A nanobody against an Fe2OG dioxygenase domain-containing protein

The target is an Fe2OG dioxygenase domain-containing protein from Pseudomonadota. Every structure and every change in binding described here is computed, not measured.

Target sequence: MSPEAIADAIADTIAAELAEPGWCVVPNYLDAAETAGLRQECLTAHAKNTFHRAGVGRGTAEIRDEIRGDQVLWIDETTAGPALKTVLSKLEALRLSVNRHLFLGLFDVELHFAVYPSGAGYRRHLDRFQDDDRRTLTVILYLNENWSAADGGLLRFWPNQAEAALEIEPSGGTLVTFLSDRFWHEVAPAQRQRLSLTGWFRRR

Starting nanobody, numbered sequentially along the chain: QVQLQESGGGLVQAGGSLRLSCAASGNKKGLRAMGWYRQAPGKEREFVAAILAAGFTNYADSVKGRFTISRDNAKNTVYLQMNSLKPEDTAVYYCASFGLDYWGQGTQVTVSS

Predicted structure:
């Protein structure tokens, strides 16, 4: 089975889960080499002081540390390194599969690296509820190495607001993906730096 | 295997309303993503609306604001509420399961001026 055929099969499985229940967690979506390579590209860019403090709110990018404390670098596909290019290819397979099976109309993807300093978090929110109606499917790829329960930093994810959150460790190589308009989530503070590639497939 | 049966088509005056139903049975995984297509005489089949079991909806631009897709998971039934109908909405409307590529036989909608 070719790498492309494997990627397509994984994407089709994810599309089925997005149809119901609307979210999917995929451990080892990236293998160790892919994860390590992307982590290195993230850390290299961060060391060059190319990141900006993240904002909240539609269109204005107001910085509110009490709400979210991550630093971000928006991805420019034209300057992507080799590890990021591999990941972009996997995400393109996912976009095509979702469009073919679910007719979500995903047009493009916008991505950023996110770096949470020790102690930083992100309060409970919806990704599209904040009036960005183009954001349709959230994707989060974790880049951390050797994460443990003592580190904290859980993604708390509510499949149903009336119930307890699902708690997801930000272990390297894990993909979390969900419909952006309906799943409340938050990032608990961690005892160490926490790394991800985060973004959204968008409709026109 | 999924079986789809459309109903609710008919003749309606421009500006009127009509509600289509699609009763579905079979493999529950095939029912996770369902929707409607239509085909007018002499034209290619076009997407109208889709709904996921998770509740997400998508619409063709030509019907946004006028058509509403919904589903009753207990009855395995998908509905298309069509308001403010125009003569260009005249077509055979097909219910479809997107995950397994199943189609119903279609129901005729005719909008008179």

The starting design sits against helical stretches of the target and their adjoining loops. The binder's Tyr37, Phe47 and Ala50 gather around target Phe103. In CDR1, Arg32 forms a salt bridge with target Glu17 and hydrogen-bonds to the backbone nearby. CDR2 spans the surface from target Ala19 to Arg203, and Phe98 of CDR3 rests on target His101. Each trial edits the parent, the best design so far, and edits are dropped unless said to be carried forward.

1. For R32S with A54Y, predicted binding is much lower. In the parent, Arg32 holds target Ala16, Glu17 and Glu20, while the backbone of Ala54 hydrogen-bonds to target Ala19 and Arg182. The variant cannot be placed reliably. Serine may be too short or tyrosine too bulky, but the effects cannot be separated.

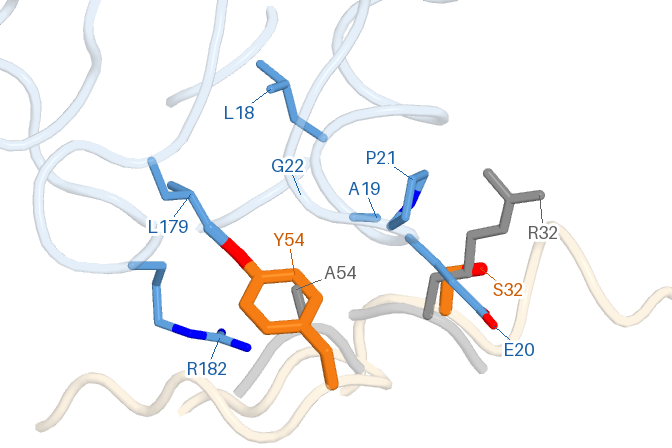
R32S and A54Y, with target Leu18, Ala19, Glu20 and Arg182; old side chains are gray, new ones orange and target residues blue. The close-ups each come from a single predicted structure, whose polar contacts are dashed; the text goes by what most predictions agree on, which may be fewer bonds.

2. A54N, compared with the parent, produces much tighter predicted binding. Asparagine keeps alanine's backbone bonds and adds side-chain hydrogen bonds to the backbone of target Leu18 and Ala19, which probably explains the gain. Binder Thr57 also bonds to target Arg203, although Tyr37 loses touch with target Phe103. A54N is carried forward.

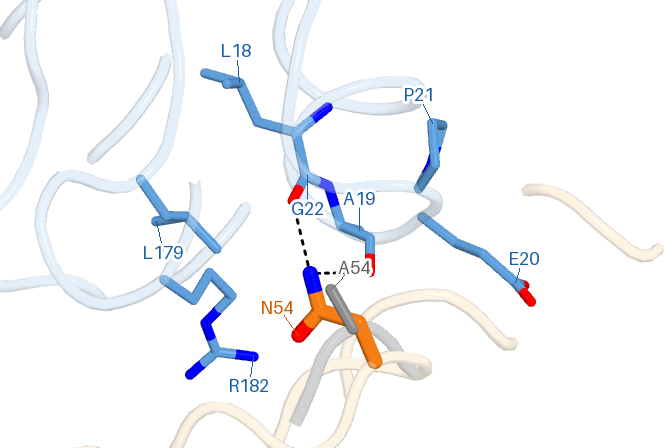
A54N with target Leu18, Ala19 and Arg182.

3. Per the model, S97I with F98M probably impairs recognition severely. In CDR3, Ser97 only grazes target Phe103, whereas Phe98 lies against target Ala15, Ala16, His101 and Leu102. No trustworthy pose emerges. Losing the ring could be responsible, but so could crowding by isoleucine.

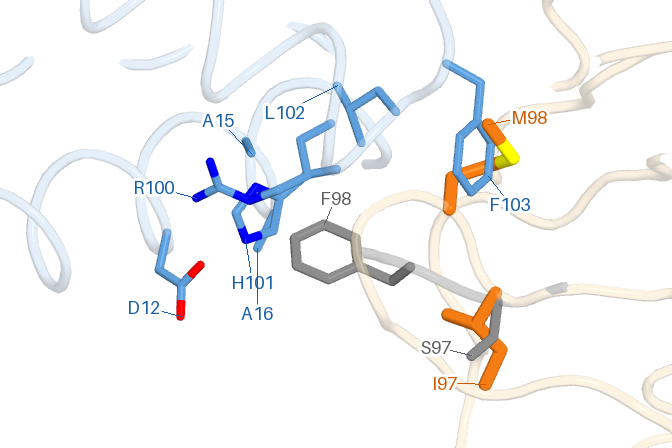
S97I and F98M, overlaid on the parent's pose, with target Ala15, Ala16, His101, Leu102 and Phe103.

4. In predicted binding, the L100K variant is essentially unchanged. Lysine leans on target Phe103 as leucine does, presumably through its hydrocarbon stem, and binder Tyr37 regains contact with that ring. The parent stays.

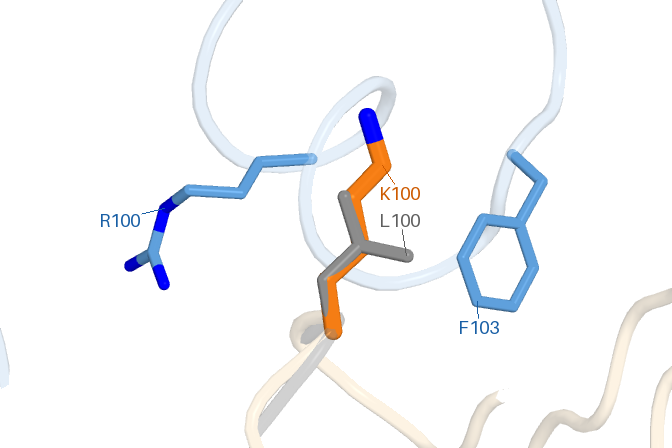
L100K with target Arg100 and Phe103.

5. For R32Y, predicted binding is higher. Arginine's hydrogen bond to the backbone of target Ala16 goes, but tyrosine still covers Ala16 and Ala19, and binder Tyr37 meets target Phe103 again. A flat ring plausibly suits this small nonpolar patch better than a flexible, charged chain. R32Y is carried forward.

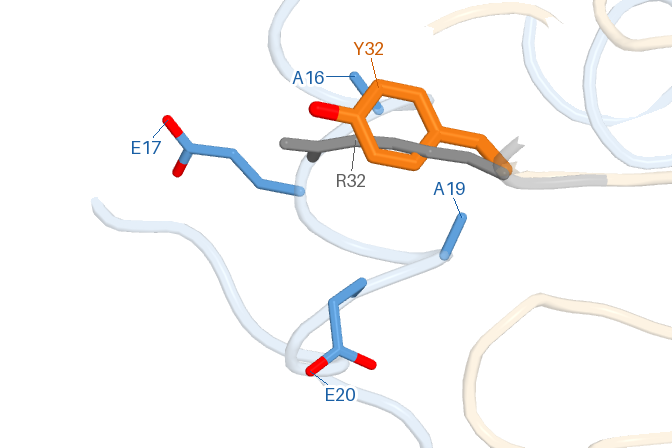
R32Y with target Ala16, Glu17, Ala19 and Glu20.

6. L100I produces much looser predicted binding than the parent. Leu100 contacts target Phe103, but the isoleucine variant has no dependable pose. Since lysine is tolerated here, the trouble may be isoleucine's branching next to the backbone.

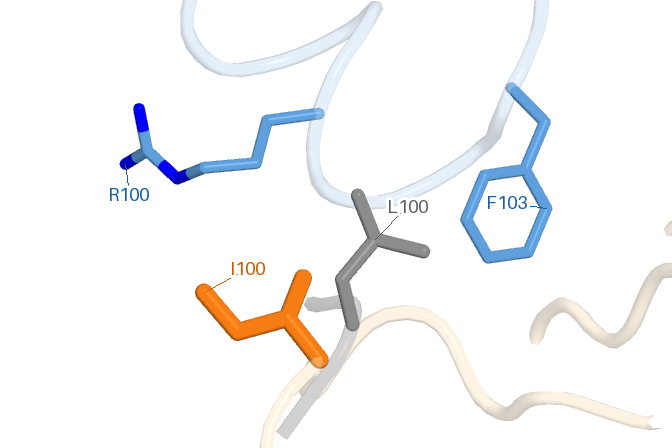
L100I, overlaid on the parent's pose, with target Arg100 and Phe103.

7. Per the model, A53E probably weakens recognition greatly. Ala53 in CDR2 only brushes target Ala19 and Glu20, while glutamate presses against Glu20, where like charges likely repel. Binder Asn58 also lets go of target Leu104, and Tyr37 of target Phe103.

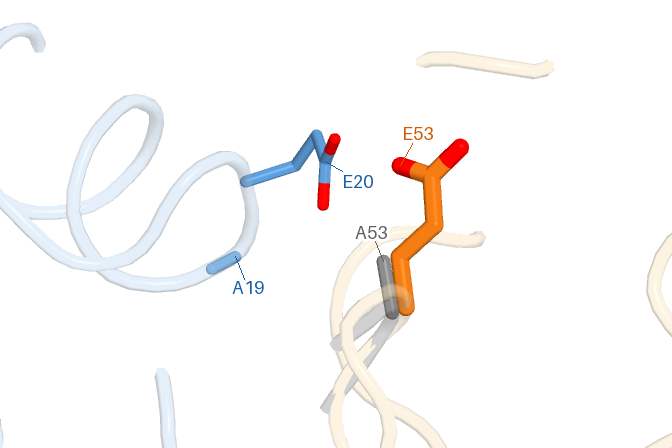
A53E with target Ala19 and Glu20.

8. In predicted binding, the N58L variant is badly impaired. Asn58 hydrogen-bonds to the backbone of the target loop at Phe103 and Leu104. Leucine is similar in size but its side chain cannot make such bonds, which may be why the model finds no convincing placement.

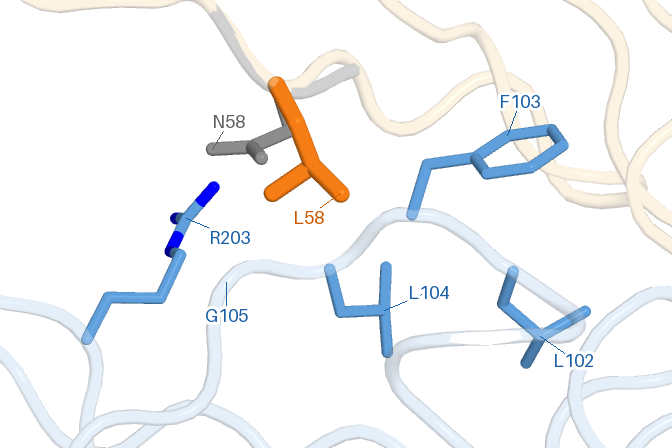
N58L, overlaid on the parent's pose, with target Phe103, Leu104 and Arg203.

9. For G99S, predicted binding is much lower. Gly99 in CDR3 makes a backbone-to-backbone hydrogen bond with target His101, and with serine the pose becomes uncertain. This close approach may leave no room for a side chain, or may need a bend that glycine adopts most easily.

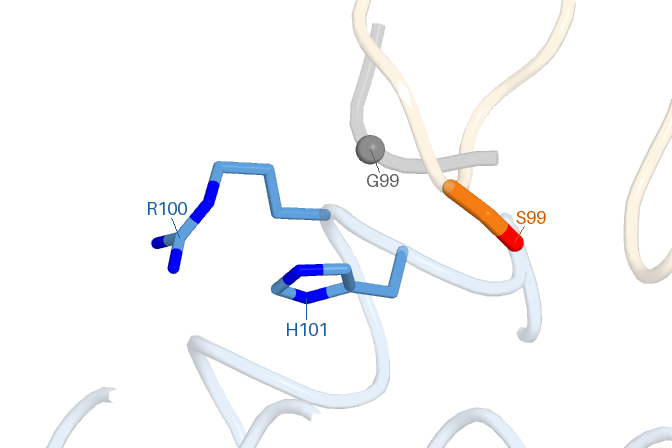
G99S, overlaid on the parent's pose, with target Arg100 and His101.

10. Y32W, set against the parent, gives far looser predicted binding. Tryptophan touches target Ala16 and Ala19 as tyrosine does, but binder Phe98 loses its contact with Ala16. The larger ring may displace its neighbour, though the contacts hardly explain so large a drop.

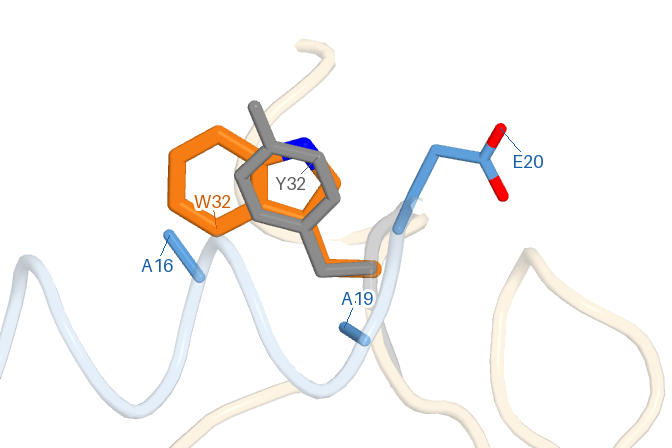
Y32W with target Ala16, Ala19 and Glu20.

11. Per the model, K29Q with A53P probably damages recognition severely. Lys29 in CDR1 lies just within reach of target Asp12, and Ala53 skims target Ala19 and Glu20. The variant has no reliable pose. Either the lost positive charge or proline's constraint on CDR2 could be the cause.

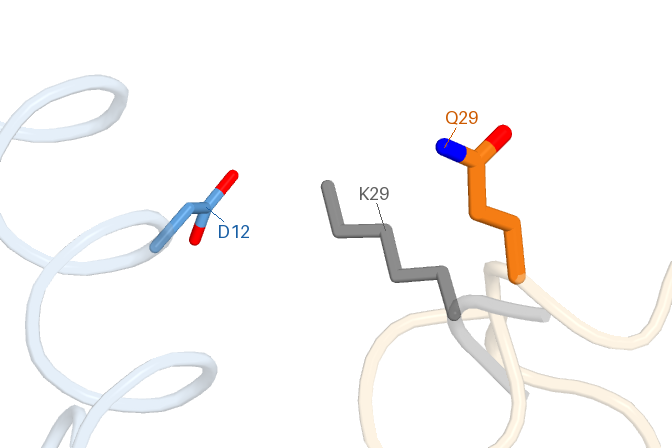
K29Q, overlaid on the parent's pose, with target Asp12.

12. In predicted binding, the K29L variant is strongly impaired. It too cannot be placed with confidence, although Lys29 makes only glancing contact with target Asp12. Leucine, like glutamine, is uncharged, so attraction to the aspartate may matter more than that light contact suggests.

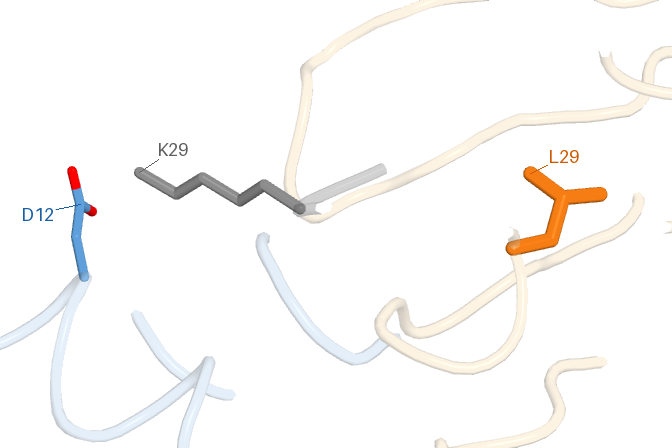
K29L, overlaid on the parent's pose, with target Asp12.

13. For Y32N, predicted binding is much lower. Asparagine retains contact with target Ala19 but not Ala16, and binder Ala33 comes away from target Phe103. A short polar side chain seems unable to cover the patch that tyrosine spans.

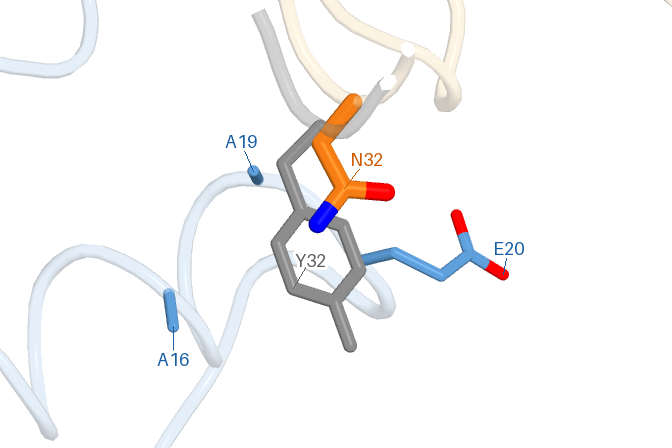
Y32N with target Ala16, Ala19 and Glu20.

14. L52F with S97K produces much looser predicted binding than the parent. Leu52 nestles among target Ala19, Leu102 and Leu104, and Ser97 sits at the edge of target Phe103. The variant adopts a different pose, with Phe52 on target Ile10, Thr13 and Val26 and Lys97 making no lasting contact. Either larger side chain might obstruct the original fit.

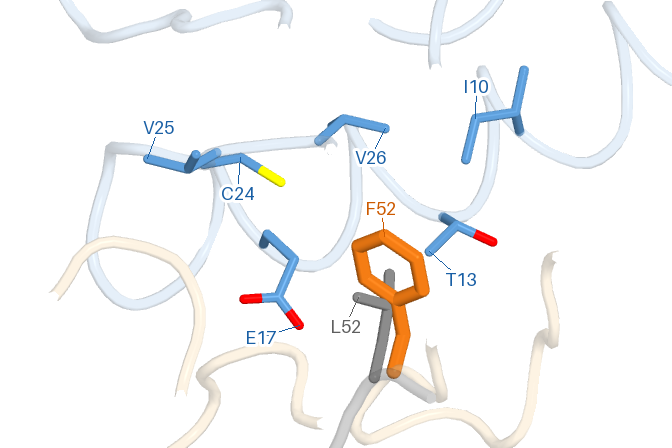
L52F, with the parent overlaid on the variant's pose, beside target Ile10, Thr13 and Val26.

15. Per the model, F98Y with L100K probably enhances recognition. Tyr98 keeps phenylalanine's packing and adds hydrogen bonds to the side chain of target Asp12 and the backbone of Asp12 and Ala16. Lys100 takes over leucine's contact with target Phe103, and binder Asp101 gains a salt bridge to target Arg100. L100K alone changes little in an earlier parent, so the new hydroxyl is the likelier contributor, though F98Y is untested alone. Both edits are carried forward.

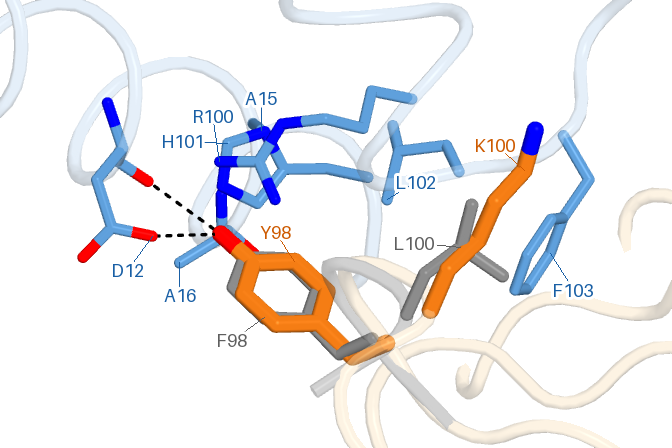
F98Y and L100K with target Asp12, Ala16, Arg100, His101 and Phe103.

16. In predicted binding, the A33G variant is severely impaired. The methyl group of Ala33 in CDR1 tucks against target Leu102 and Phe103, and without it no credible pose is found. Glycine may leave a cavity, loosen the backbone, or both.

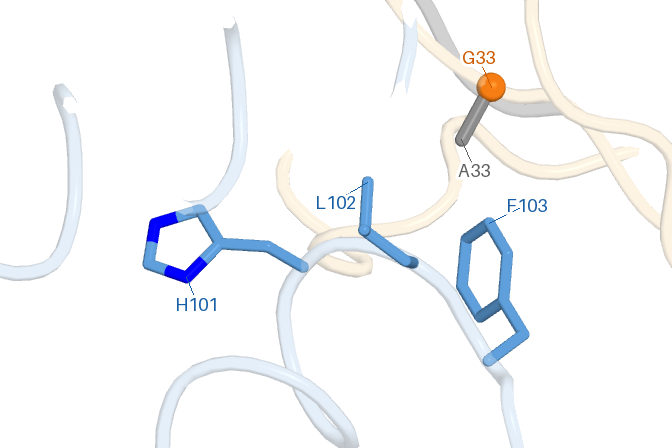
A33G, overlaid on the parent's pose, with target His101, Leu102 and Phe103.

17. For Y32E, predicted binding is much lower. Glutamate, like asparagine, keeps target Ala19 but gives up Ala16, and binder Tyr98 loses its packing and hydrogen bond there too. The ring at position 32 probably both covers the alanines and helps to position Tyr98.

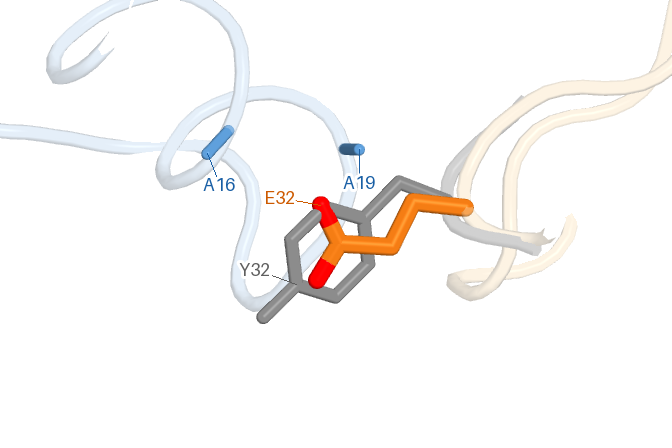
Y32E with target Ala16 and Ala19.

18. Y98Q, compared with the parent, produces far looser predicted binding. Tyrosine's hydrogen bonds and broad packing give way to faint contacts with target His101 and Phe103. Binder Phe47 and Leu52 also lose contacts, and the salt bridge to target Arg100 breaks. Polarity apparently cannot substitute for the ring.

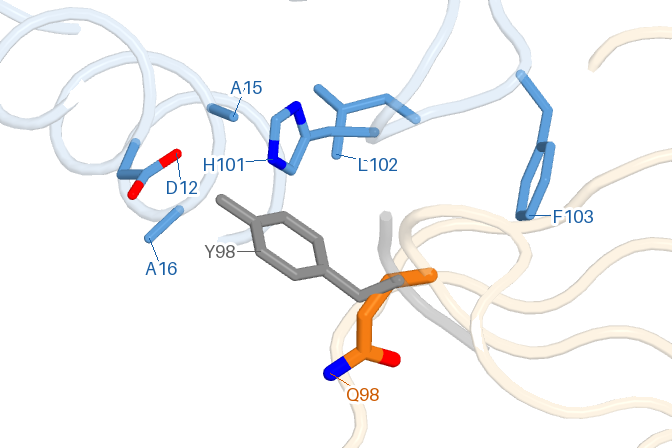
Y98Q with target Asp12, Ala15, Ala16, His101 and Leu102.

The best design overall comes from trial 15 and carries R32Y, A54N, F98Y and L100K. It is predicted to bind far better than the start, with a confidently modelled interface in which Lys29 forms a salt bridge with target Asp12.

Final sequence: QVQLQESGGGLVQAGGSLRLSCAASGNKKGLYAMGWYRQAPGKEREFVAAILANGFTNYADSVKGRFTISRDNAKNTVYLQMNSLKPEDTAVYYCASYGKDYWGQGTQVTVSS

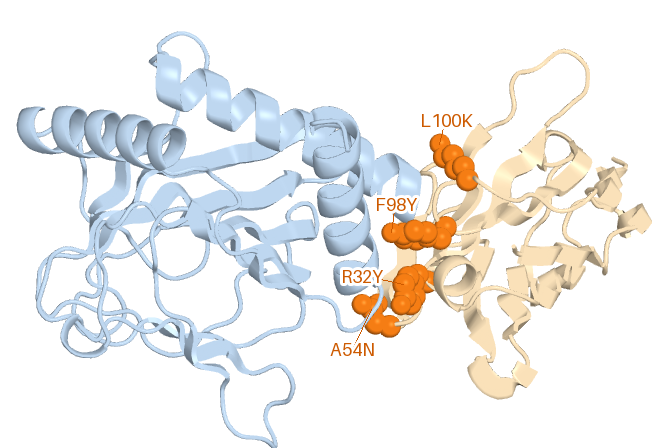
The final complex, with the target pale blue, the binder pale orange and side chains that differ from the start as orange spheres.

The predictions favor a binder that encloses target Phe103 and covers the nonpolar patch of Ala15, Ala16, Ala19 and Leu102. Binder Ala33, Tyr37, Phe47, Ala50 and a leucine or lysine at 100 surround Phe103, while Leu52 and Phe56 cover target Leu104. The patch suits tyrosine at binder position 32 and an aromatic ring at 98, preferably a tyrosine that also reaches target Asp12. Asparagines at 54 and 58 and glycine at 99 engage the target's backbone, while Lys29 and Asp101 meet opposite charges.

The predictions disfavor a larger ring or a ringless polar replacement for Tyr32, loss of the ring at 98, an acid at 53 beside target Glu20, and leucine at 29 or 58. They also argue against changes that look conservative: glycine at 33, serine at 99 and isoleucine at 100.